# Nanobody designs against enterobactin synthase component D

Target, enterobactin synthase component D from Gammaproteobacteria: MLETLFPDEVVFCKAEGWMWETPTLPEEEAFVEKAVSKRQREFRAGRHSSHQALHELLDTPLHSNGPIIVGDSRQPCWPEGVVGSISHSGDHCSAVVAHSRDMLSIGHDVEKNKAIAQNTYSIICTRNELNFININASAGIPLATIIFSAKESIHKTYSPINKHMLDFLDAEIELDITNKTFKAKILKPEPNPRYNIRVLNGKFAVDDGYIYTAICLRASDVF

Starting nanobody, numbered sequentially along the chain: QVQLVESGGGLVQAGGTLKLSCAASGSIVSIYLMAWYRQAPGKQRELVASIDDDDDIDYADSVKGRFTISKDNAENTLYLRMNSLKPEDTAVYYCKAEKSLFSIYYDYWGQGTQVTVSS

Structure prediction before any mutation:
């Protein structure tokens, strides 16, 4: 399901069972040394799936690209010439990577296929989004959760290239339920951005367990 | 932006019971795990118990069968019921909330509450 949201230039790896349990590189394990078991497992799955994806993308021996450390903004630090994203929810964890020559930025997000708490709607959704959710209440899919997931993907796509943290209400999502796409308007962009991005386009998918969102931004998509 | 306030600590005889509370307030969206940690004098802070947003629970081996973690989602309050207390349970107990936003992890800590178990 999620793999189908990405073009051929993107290498996708879903974490396998052993990836959740096996320690990663020592430099990576240091970041979760004191974490609860659940957090250690999620981190391991993310790092193992990332190393597998890098192995495939770069045609290099597994783990030969060095540790994927946690940066100053708490982001995964990809090798030079690589862009990527890591996401986990429930029993799902995946990494996606591409060459920076093919993709300017990638963001993806996985969420459980269930409604988020209604008392969070005003924190996450704009007035227009709340109206859309109400009008489409019979759609049979958790629209607020899809909007939340899209905003996660937007942040992951926008923040690395413009060095700017977008909050939930700094973007507004327009969903196309039929085509399973979305358009995001950036309402509060970085004032002097490296890349002048006011709109991002993405895809979403829904299965019995999960909701998926993805944005693949090419340099040719930015003016 | 998340505030955690612990209460319920105190002095208790060995074999006794205490119930700790931790009230959470502020920007609580996307908190996926809450936990109790403790730190005895001269020792490192250690995990005691955790409960996640699927109600999956984990306990340190040293407290299994004696301590019970629970939460009240309506009141945004975390609890730790401590039975059969031992002098080695003497520590400052801290509430922790873990929040994941944009795949970035944020940790929030309370100020701690002292538990003292006398022989």
């Amino acid at each position: 399901m999620l793999e189908t949201l990405f073009p051929d230039e993107v290498v996708f790896c879903k974490a396998e069972g052993w990836m959740w349990e096996t320690p990663t590189l020592p430099e990576e394990e240091a970041f979760v040394e004191k974490a609860v078991s659940k957090r250690q497992r999620e981190f391991r799955a993310g790092r193992h799936s990332s190393h597998q994806a890098l192995h495939e993308l770069l045609d290099t021996p597994l783990h030969s690209n060095g540790p994927i450390i946690v940066g100053d903004s708490r982001q995964p630090c990809w090798p030079e010439g690589v862009v990527g994203s890591i996401s986990h929810s429930g029993d799902h964890c995946s990494a996606v990577v591409a060459h920076s020559r093919d993709m300017l930025s990638i963001g993806h997000d996985v969420e459980k296929n269930k409604a988020i708490a209604q008392n969070t709607y005003s924190i996450i959704c704009t007035r227009n989004e709340l109206n859309f959710i109400n009008i489409n209440a019979s759609a049979g899919i958790p629209l607020a959760t899809i909007i939340f997931s899209a905003k996660e993907s937007i942040h992951k796509t926008y923040s690395p290239i413009n060095k700017h943290m977008l909050d939930f209400l700094d973007a507004e999502i327009e969903l196309d339920i039929t085509n399973k796409t979305f358009k995001a308007k950036i309402l509060k962009p970085e004032p002097n951005p490296r890349y002048n991005i006011r709109v991002l386009n993405g895809k979403f998918a829904v299965d019995d367990g999960y909701i998926y969102t993805a944005i693949c931004l090419r340099a040719s998509d930015v003016f | 932006q998340v505030q955690l306030v612990e209460s319920g600590g105190g002095l208790v005889q060995a074999g006794g019971t205490l119930k700790l509370s931790c009230a959470a307030s502020g920007s609580i969206v996307s908190i996926y795990l809450m936990a109790w940690y403790r730190q005895a004098p001269g020792k490192q802070r250690e995990l005691v118990a955790s409960i996640d947003d699927d109600d999956d629970i984990d306990y340190a081996d040293s407290v299994k069968g004696r301590f019970t973690i629970s939460k009240d989602n309506a009141e945004n309050t975390l609890y730790l019921r401590m039975n059969s207390l031992k002098p080695e349970d003497t520590a400052v107990y801290y509430c922790k909330a873990e929040k994941s936003l944009f795949s970035i992890y944020y940790d929030y800590w309370g100020q701690g509450t002292q538990v003292t178990v006398s022989s």

All structures and binding effects described here are computed, not measured.

## D54W+F102Y

Changing Asp54 in CDR2 to tryptophan and Phe102 in CDR3 to tyrosine is predicted to be neutral relative to the parent, the best design so far, which here is the starting nanobody. Trp54 gives up a salt bridge to target Lys112, hydrogen-bonds to Ser89 and lies against Ser89, Gly90, Lys112 and Tyr210. Tyr102 stays against target Glu152 and His155, trades Asp167 and Phe168 for Lys156 and Met165, and adds a hydrogen bond to the Leu166 backbone. Gains and losses may balance, and neither change is kept.

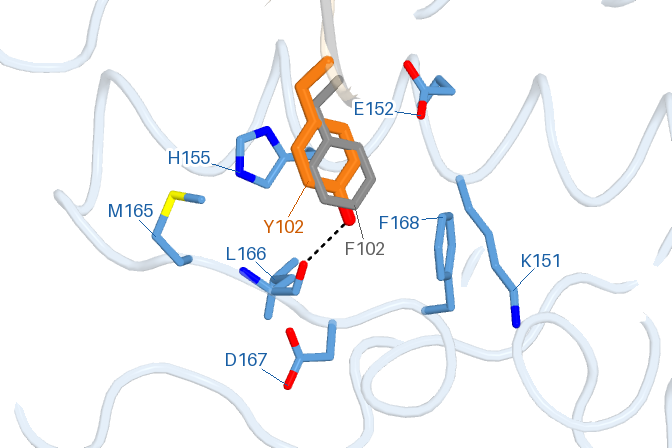
F102Y near target Glu152, His155, Met165 and Leu166, with the old side chain gray, the new one orange and target residues blue. Each close-up shows one of several predicted models, with close polar atoms joined by dashes; some don't hold up in repeat predictions, and the text doesn't count them.

## D54W

D54W alone is predicted to bind about as well as the parent. The indole again covers target Ser89, Gly90, Lys112 and Tyr210 and hydrogen-bonds to Ser89. This broader contact seems only to repay the lost salt bridge, so the parent stands.

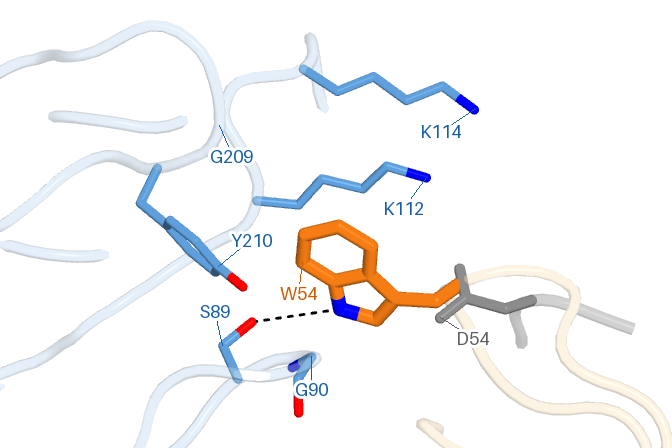
D54W beside target Ser89, Gly90, Lys112 and Tyr210.

## E98D+Y105L

With E98D and Y105L, both in CDR3, the design is predicted to bind more weakly. The shorter Asp98 no longer forms a salt bridge with target Arg39. Leu105 still touches Arg39 and keeps the backbone hydrogen bond to Arg74, but has no polar group to replace the tyrosine's hydrogen bond to His88. Either loss could matter, and the pair is dropped.

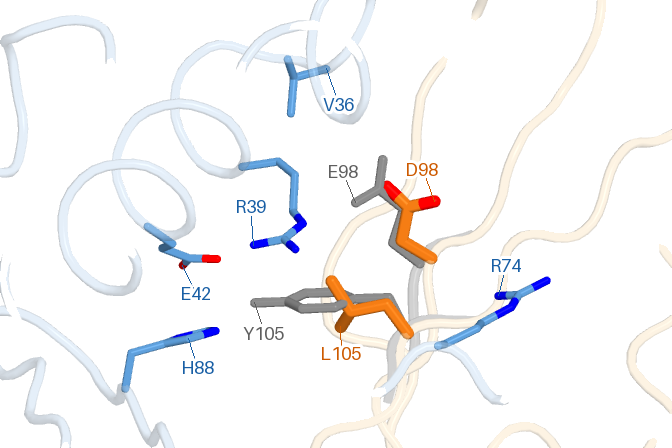
Y105L and E98D with target Arg39, Glu42, Arg74 and His88.

## E98D

By itself, E98D is predicted to be neutral and is not kept. The salt bridge to target Arg39 disappears again, while binder Asp53 gains one to Lys38. Binder Asp107 also pairs with Arg39 in the parent, which may make Glu98 dispensable. This points to Y105L as the likelier cause of the previous decline.

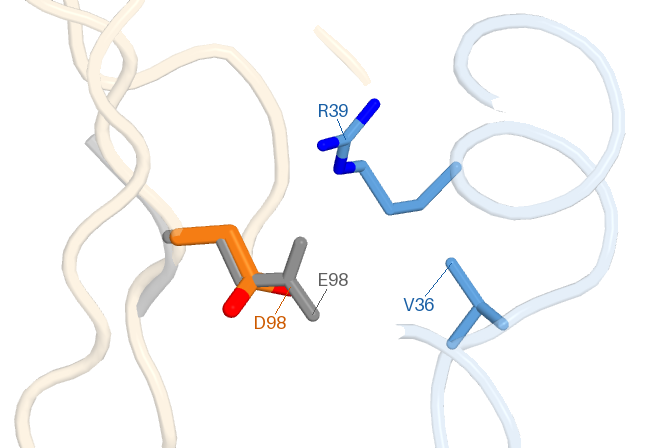
E98D near target Val36 and Arg39.

## Y32R+S100L

Combining Y32R in CDR1 with S100L in CDR3 is expected to help, and this design becomes the parent. Binder Tyr32 only grazes target Lys38 and Arg39, whereas Arg32 forms a salt bridge with Glu42 and rests against Lys38 despite their like charges. Ser100 has no stable contact, but Leu100 meets target His88. Both changes put a little-used position to work, and their contributions cannot be separated.

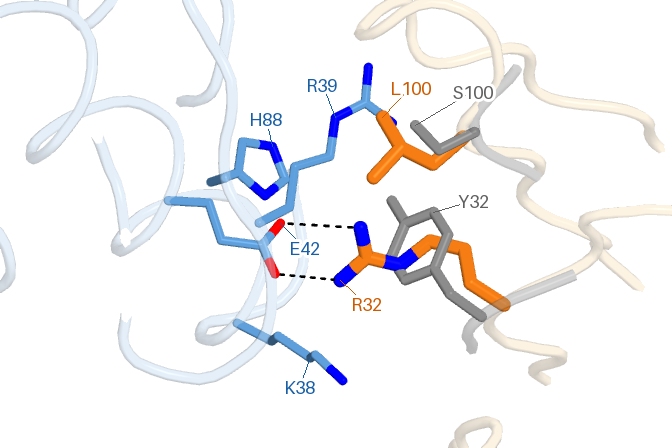
Y32R and S100L with target Lys38, Arg39, Glu42 and His88.

## I104T

The CDR3 change I104T is expected neither to help nor to hurt. Threonine lies against target Arg74 as isoleucine does, suggesting that this contact does not need a fully hydrophobic side chain. Binder Asp54 also picks up a salt bridge to Lys38. The parent keeps Ile104.

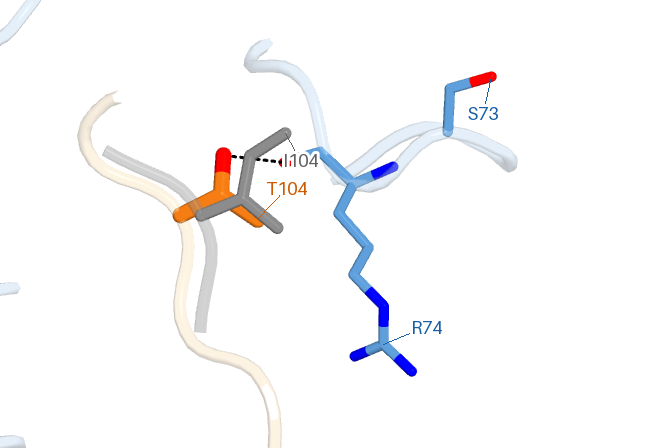
I104T next to target Ser73 and Arg74.

## S30M+L101F

S30M in CDR1 together with L101F in CDR3 is predicted to be deleterious. Met30 makes fuller contact with target Phe148 than serine does, and Phe101 adds Met165 to the leucine's contact with Phe168. However, binder Arg32 loses its contacts with Glu42 and Lys38. The bulkier side chains may shift the loops, although neither can be blamed individually. Both are discarded.

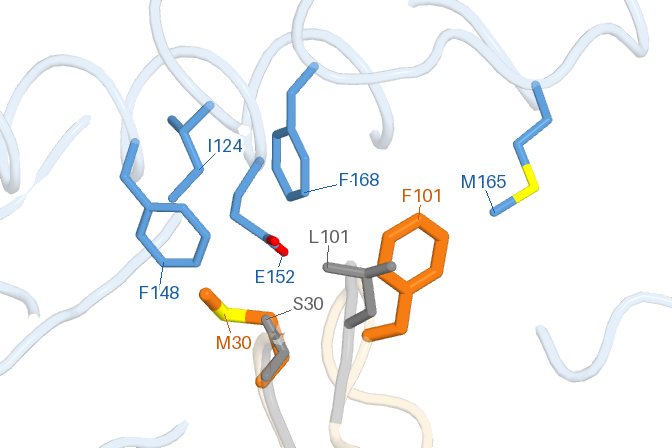
L101F and S30M near target Ile124, Phe148, Met165 and Phe168.

## D54W+F102Y again

On the parent carrying Arg32 and Leu100, D54W+F102Y is predicted to bind more tightly, and both changes are carried forward. Trp54 again exchanges the salt bridge for packing against target Ser89, Gly90, Lys112 and Tyr210. Tyr102 keeps its contacts with Glu152 and His155 and touches Met165 in place of Phe168.

Binder Arg32 now leaves target Glu42 and the like-charged Lys38 for a salt bridge with Glu111 and a hydrogen bond to the His88 backbone, while binder Tyr105 settles against His88. The rearrangement of Arg32 may explain why a previously neutral pair is now favored.

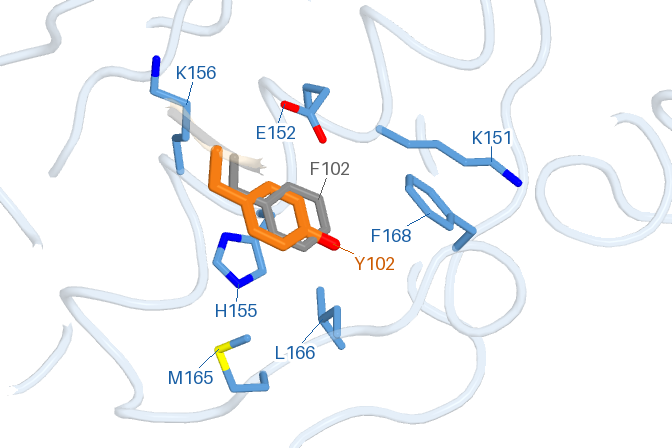
F102Y among target Glu152, His155, Met165 and Phe168.

## Y105H

Y105H in CDR3 is predicted to bind worse and is not adopted. The parent's tyrosine lies against target Arg39 and His88 and hydrogen-bonds to Glu42. Histidine hydrogen-bonds to Arg39 and preserves the backbone bond to Arg74, but loses both His88 and Glu42, probably because it is too short. The salt bridge from binder Glu98 to Arg39 and the contact from Leu101 to Phe148 also disappear.

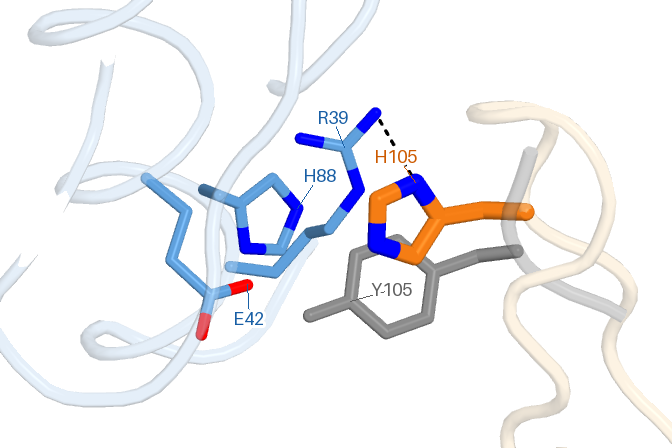
Y105H with target Arg39, Glu42 and His88.

## W54H+Y102R

Pairing W54H in CDR2 with Y102R in CDR3 is predicted to bind far more weakly, so the parent stays. His54 touches and hydrogen-bonds to target Lys112 but leaves Ser89, Gly90 and Tyr210 uncovered. Arg102 retains Glu152 and His155 and bonds to the Leu166 backbone, but loses Met165. Binder Arg32 swings back from Glu111 to Glu42 and Lys38. Lost aromatic packing and a positive charge near target Lys151 and Lys156 are both plausible causes.

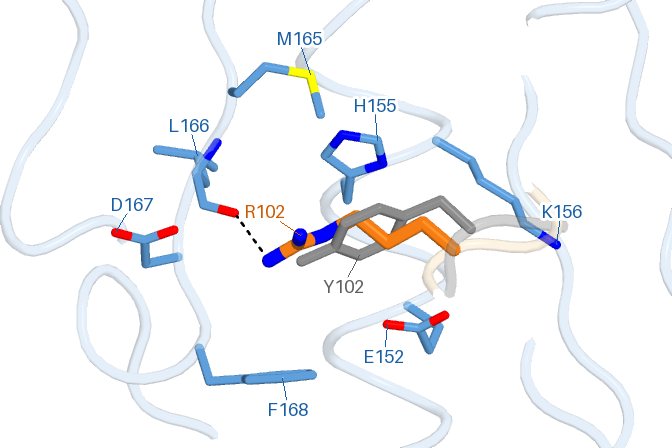
Y102R near target Glu152, His155, Lys156, Met165 and Leu166.

## Y105D

Aspartate at CDR3 position 105 is expected to hurt greatly and is not kept. It forms a salt bridge with target Arg39 and keeps the backbone bond to Arg74, yet loses His88 and Glu42. Binder Val29 and Leu101 also part from Phe148, and Arg32 loses its bond to His88. An acid near Glu42 may add repulsion. The leucine, histidine and aspartate results together suggest that this site needs tyrosine's long ring and hydroxyl.

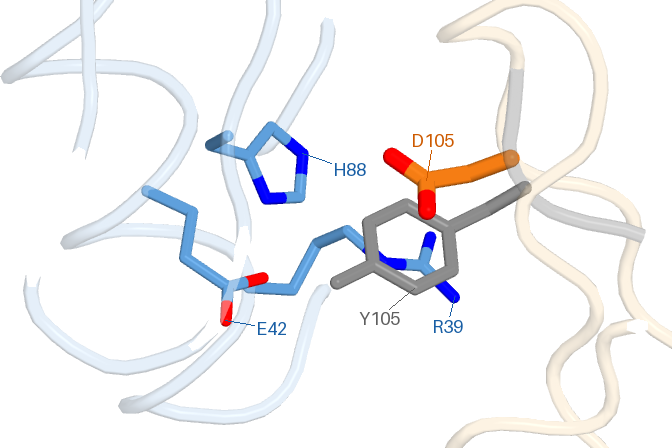
Y105D with target Arg39, Glu42 and His88.

## I104L+D107P

The CDR3 pair I104L+D107P is predicted to bind worse and is dropped. Leu104 touches target Arg74 just as isoleucine does. Pro107 cannot replace the aspartate's salt bridge to Arg39, and binder Glu98 loses its bridge too. Leaving Arg39 without either partner, or constraining the loop with proline, seems the likelier cause, though D107P is not tested alone.

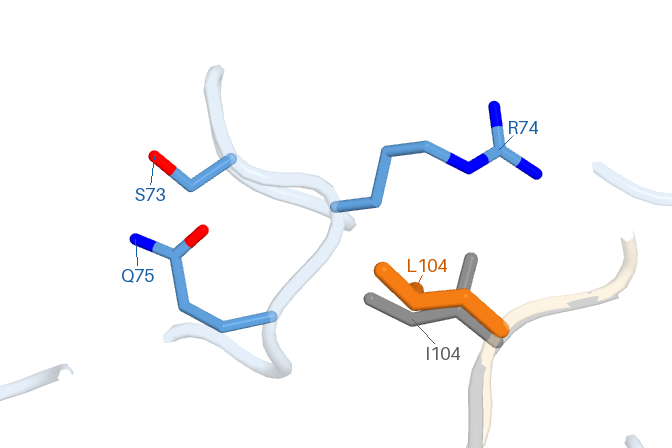
I104L beside target Ser73, Arg74 and Gln75.

## K99Q

K99Q in CDR3 is predicted to be beneficial and joins the parent. Neither lysine nor glutamine makes a lasting contact with the target, so the contacts do not explain the gain. Removing a positive charge might suit a target surface rich in lysine and arginine, or might affect the loop's shape.

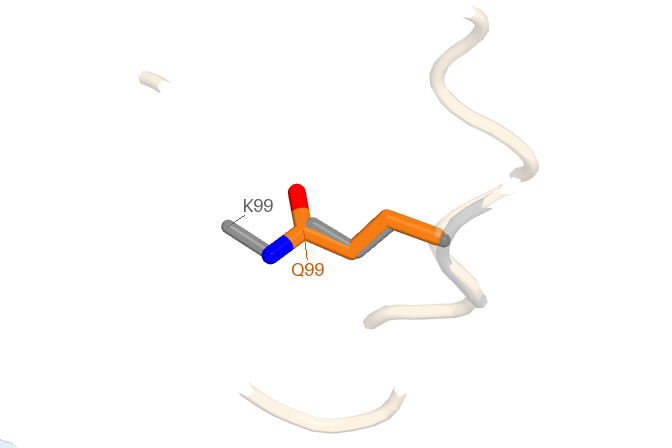
K99Q, with no target residue close enough to be drawn.

## D52P+Y106R

With D52P in CDR2 and Y106R in CDR3, the design is predicted to bind more weakly, and the parent is retained. Pro52 still touches target Lys38 but forms no salt bridge, although binder Asp53 now pairs with Lys38 and Lys112. Trp54 gains a hydrogen bond to target Asp91 and loses Tyr210, while binder Ser30 leaves Phe148. Like the tyrosine, Arg106 only skims target Arg74, and it also brushes Met165. A distorted CDR2 or the added positive charge could be responsible.

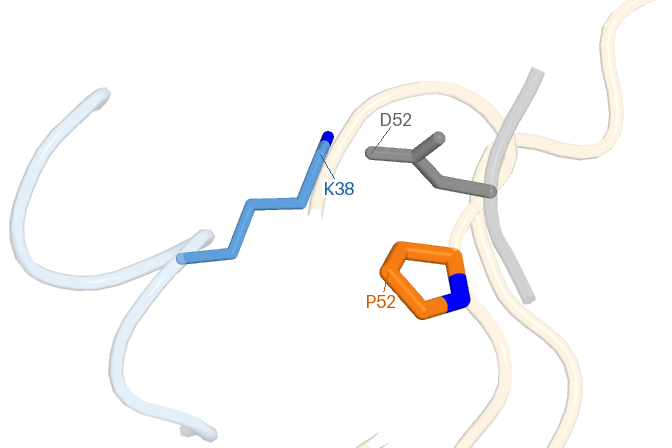
D52P next to target Lys38.

## I104K

I104K in CDR3 is predicted to be neutral and is not carried forward. Lysine still lies against target Arg74, and adds contact with Ser73 and a hydrogen bond to its backbone. Like charge near Arg74 may offset these additions. As with threonine, the position appears tolerant.

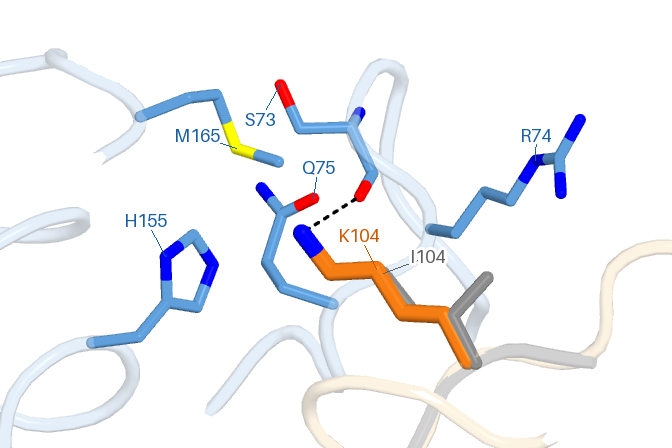
I104K near target Ser73, Arg74 and Gln75.

## S103G

The CDR3 change S103G is predicted to bind better and is kept. Serine hydrogen-bonds to target Lys156 and the Ile86 backbone, whereas glycine has only glancing contact with Glu152 and Lys156. Lost bonds do not explain a gain. Glycine may relieve crowding or allow a more comfortable turn in the loop.

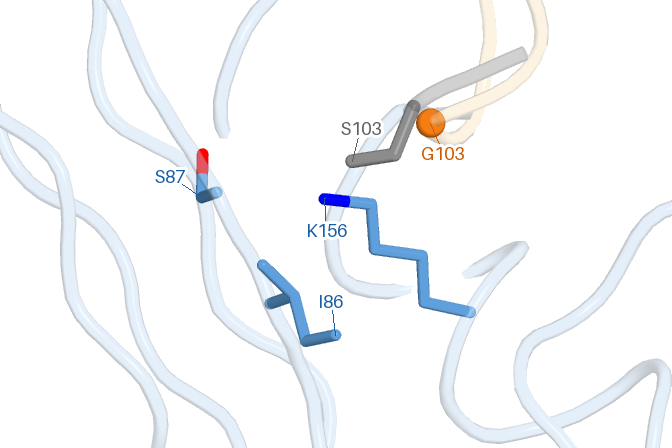
S103G near target Ile86, Ser87 and Lys156.

## Y32R+D54W+K99Q+S100L+F102Y+S103G

The best design overall carries these six changes. It is predicted to bind far more tightly than the starting nanobody, and its interface is modelled with confidence.

Final nanobody: QVQLVESGGGLVQAGGTLKLSCAASGSIVSIRLMAWYRQAPGKQRELVASIDDWDDIDYADSVKGRFTISKDNAENTLYLRMNSLKPEDTAVYYCKAEQLLYGIYYDYWGQGTQVTVSS

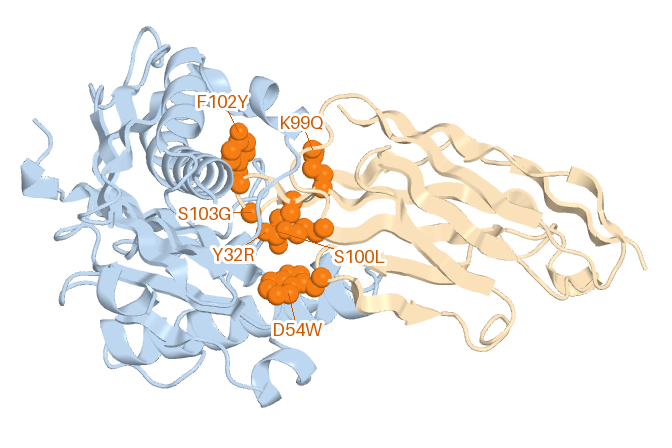
The final complex, with the target pale blue, the binder pale orange and the side chains that differ from the start shown as orange spheres.

## What the target wants from a binder

The predictions favor aromatic side chains at binder positions 105, 102 and 54. Tyr105 has the clearest support, spanning target Arg39, His88 and Glu42. Tyr102 sits against Glu152, His155, Met165 and Phe168, and Trp54 covers Ser89, Gly90, Lys112 and Tyr210. These last two are favored as a pair once Arg32 and Leu100 are present, with Arg32 reaching target Glu111. Binder Val29, Ser30 and Leu101 cover the hydrophobic patch around target Phe148 and Phe168, where enlarging 30 and 101 together is disfavored.

The favored designs also keep acids facing the target's basic residues, with Asp52 at Lys38 and Asp107 at Arg39, while Glu98 appears less critical. Glutamine is preferred to lysine at 99 and glycine to serine at 103, and position 104 accepts isoleucine, threonine or lysine. The predictions argue against shorter side chains at 105, against W54H+Y102R and, less certainly because each comes paired with another change, against proline at 52 or 107.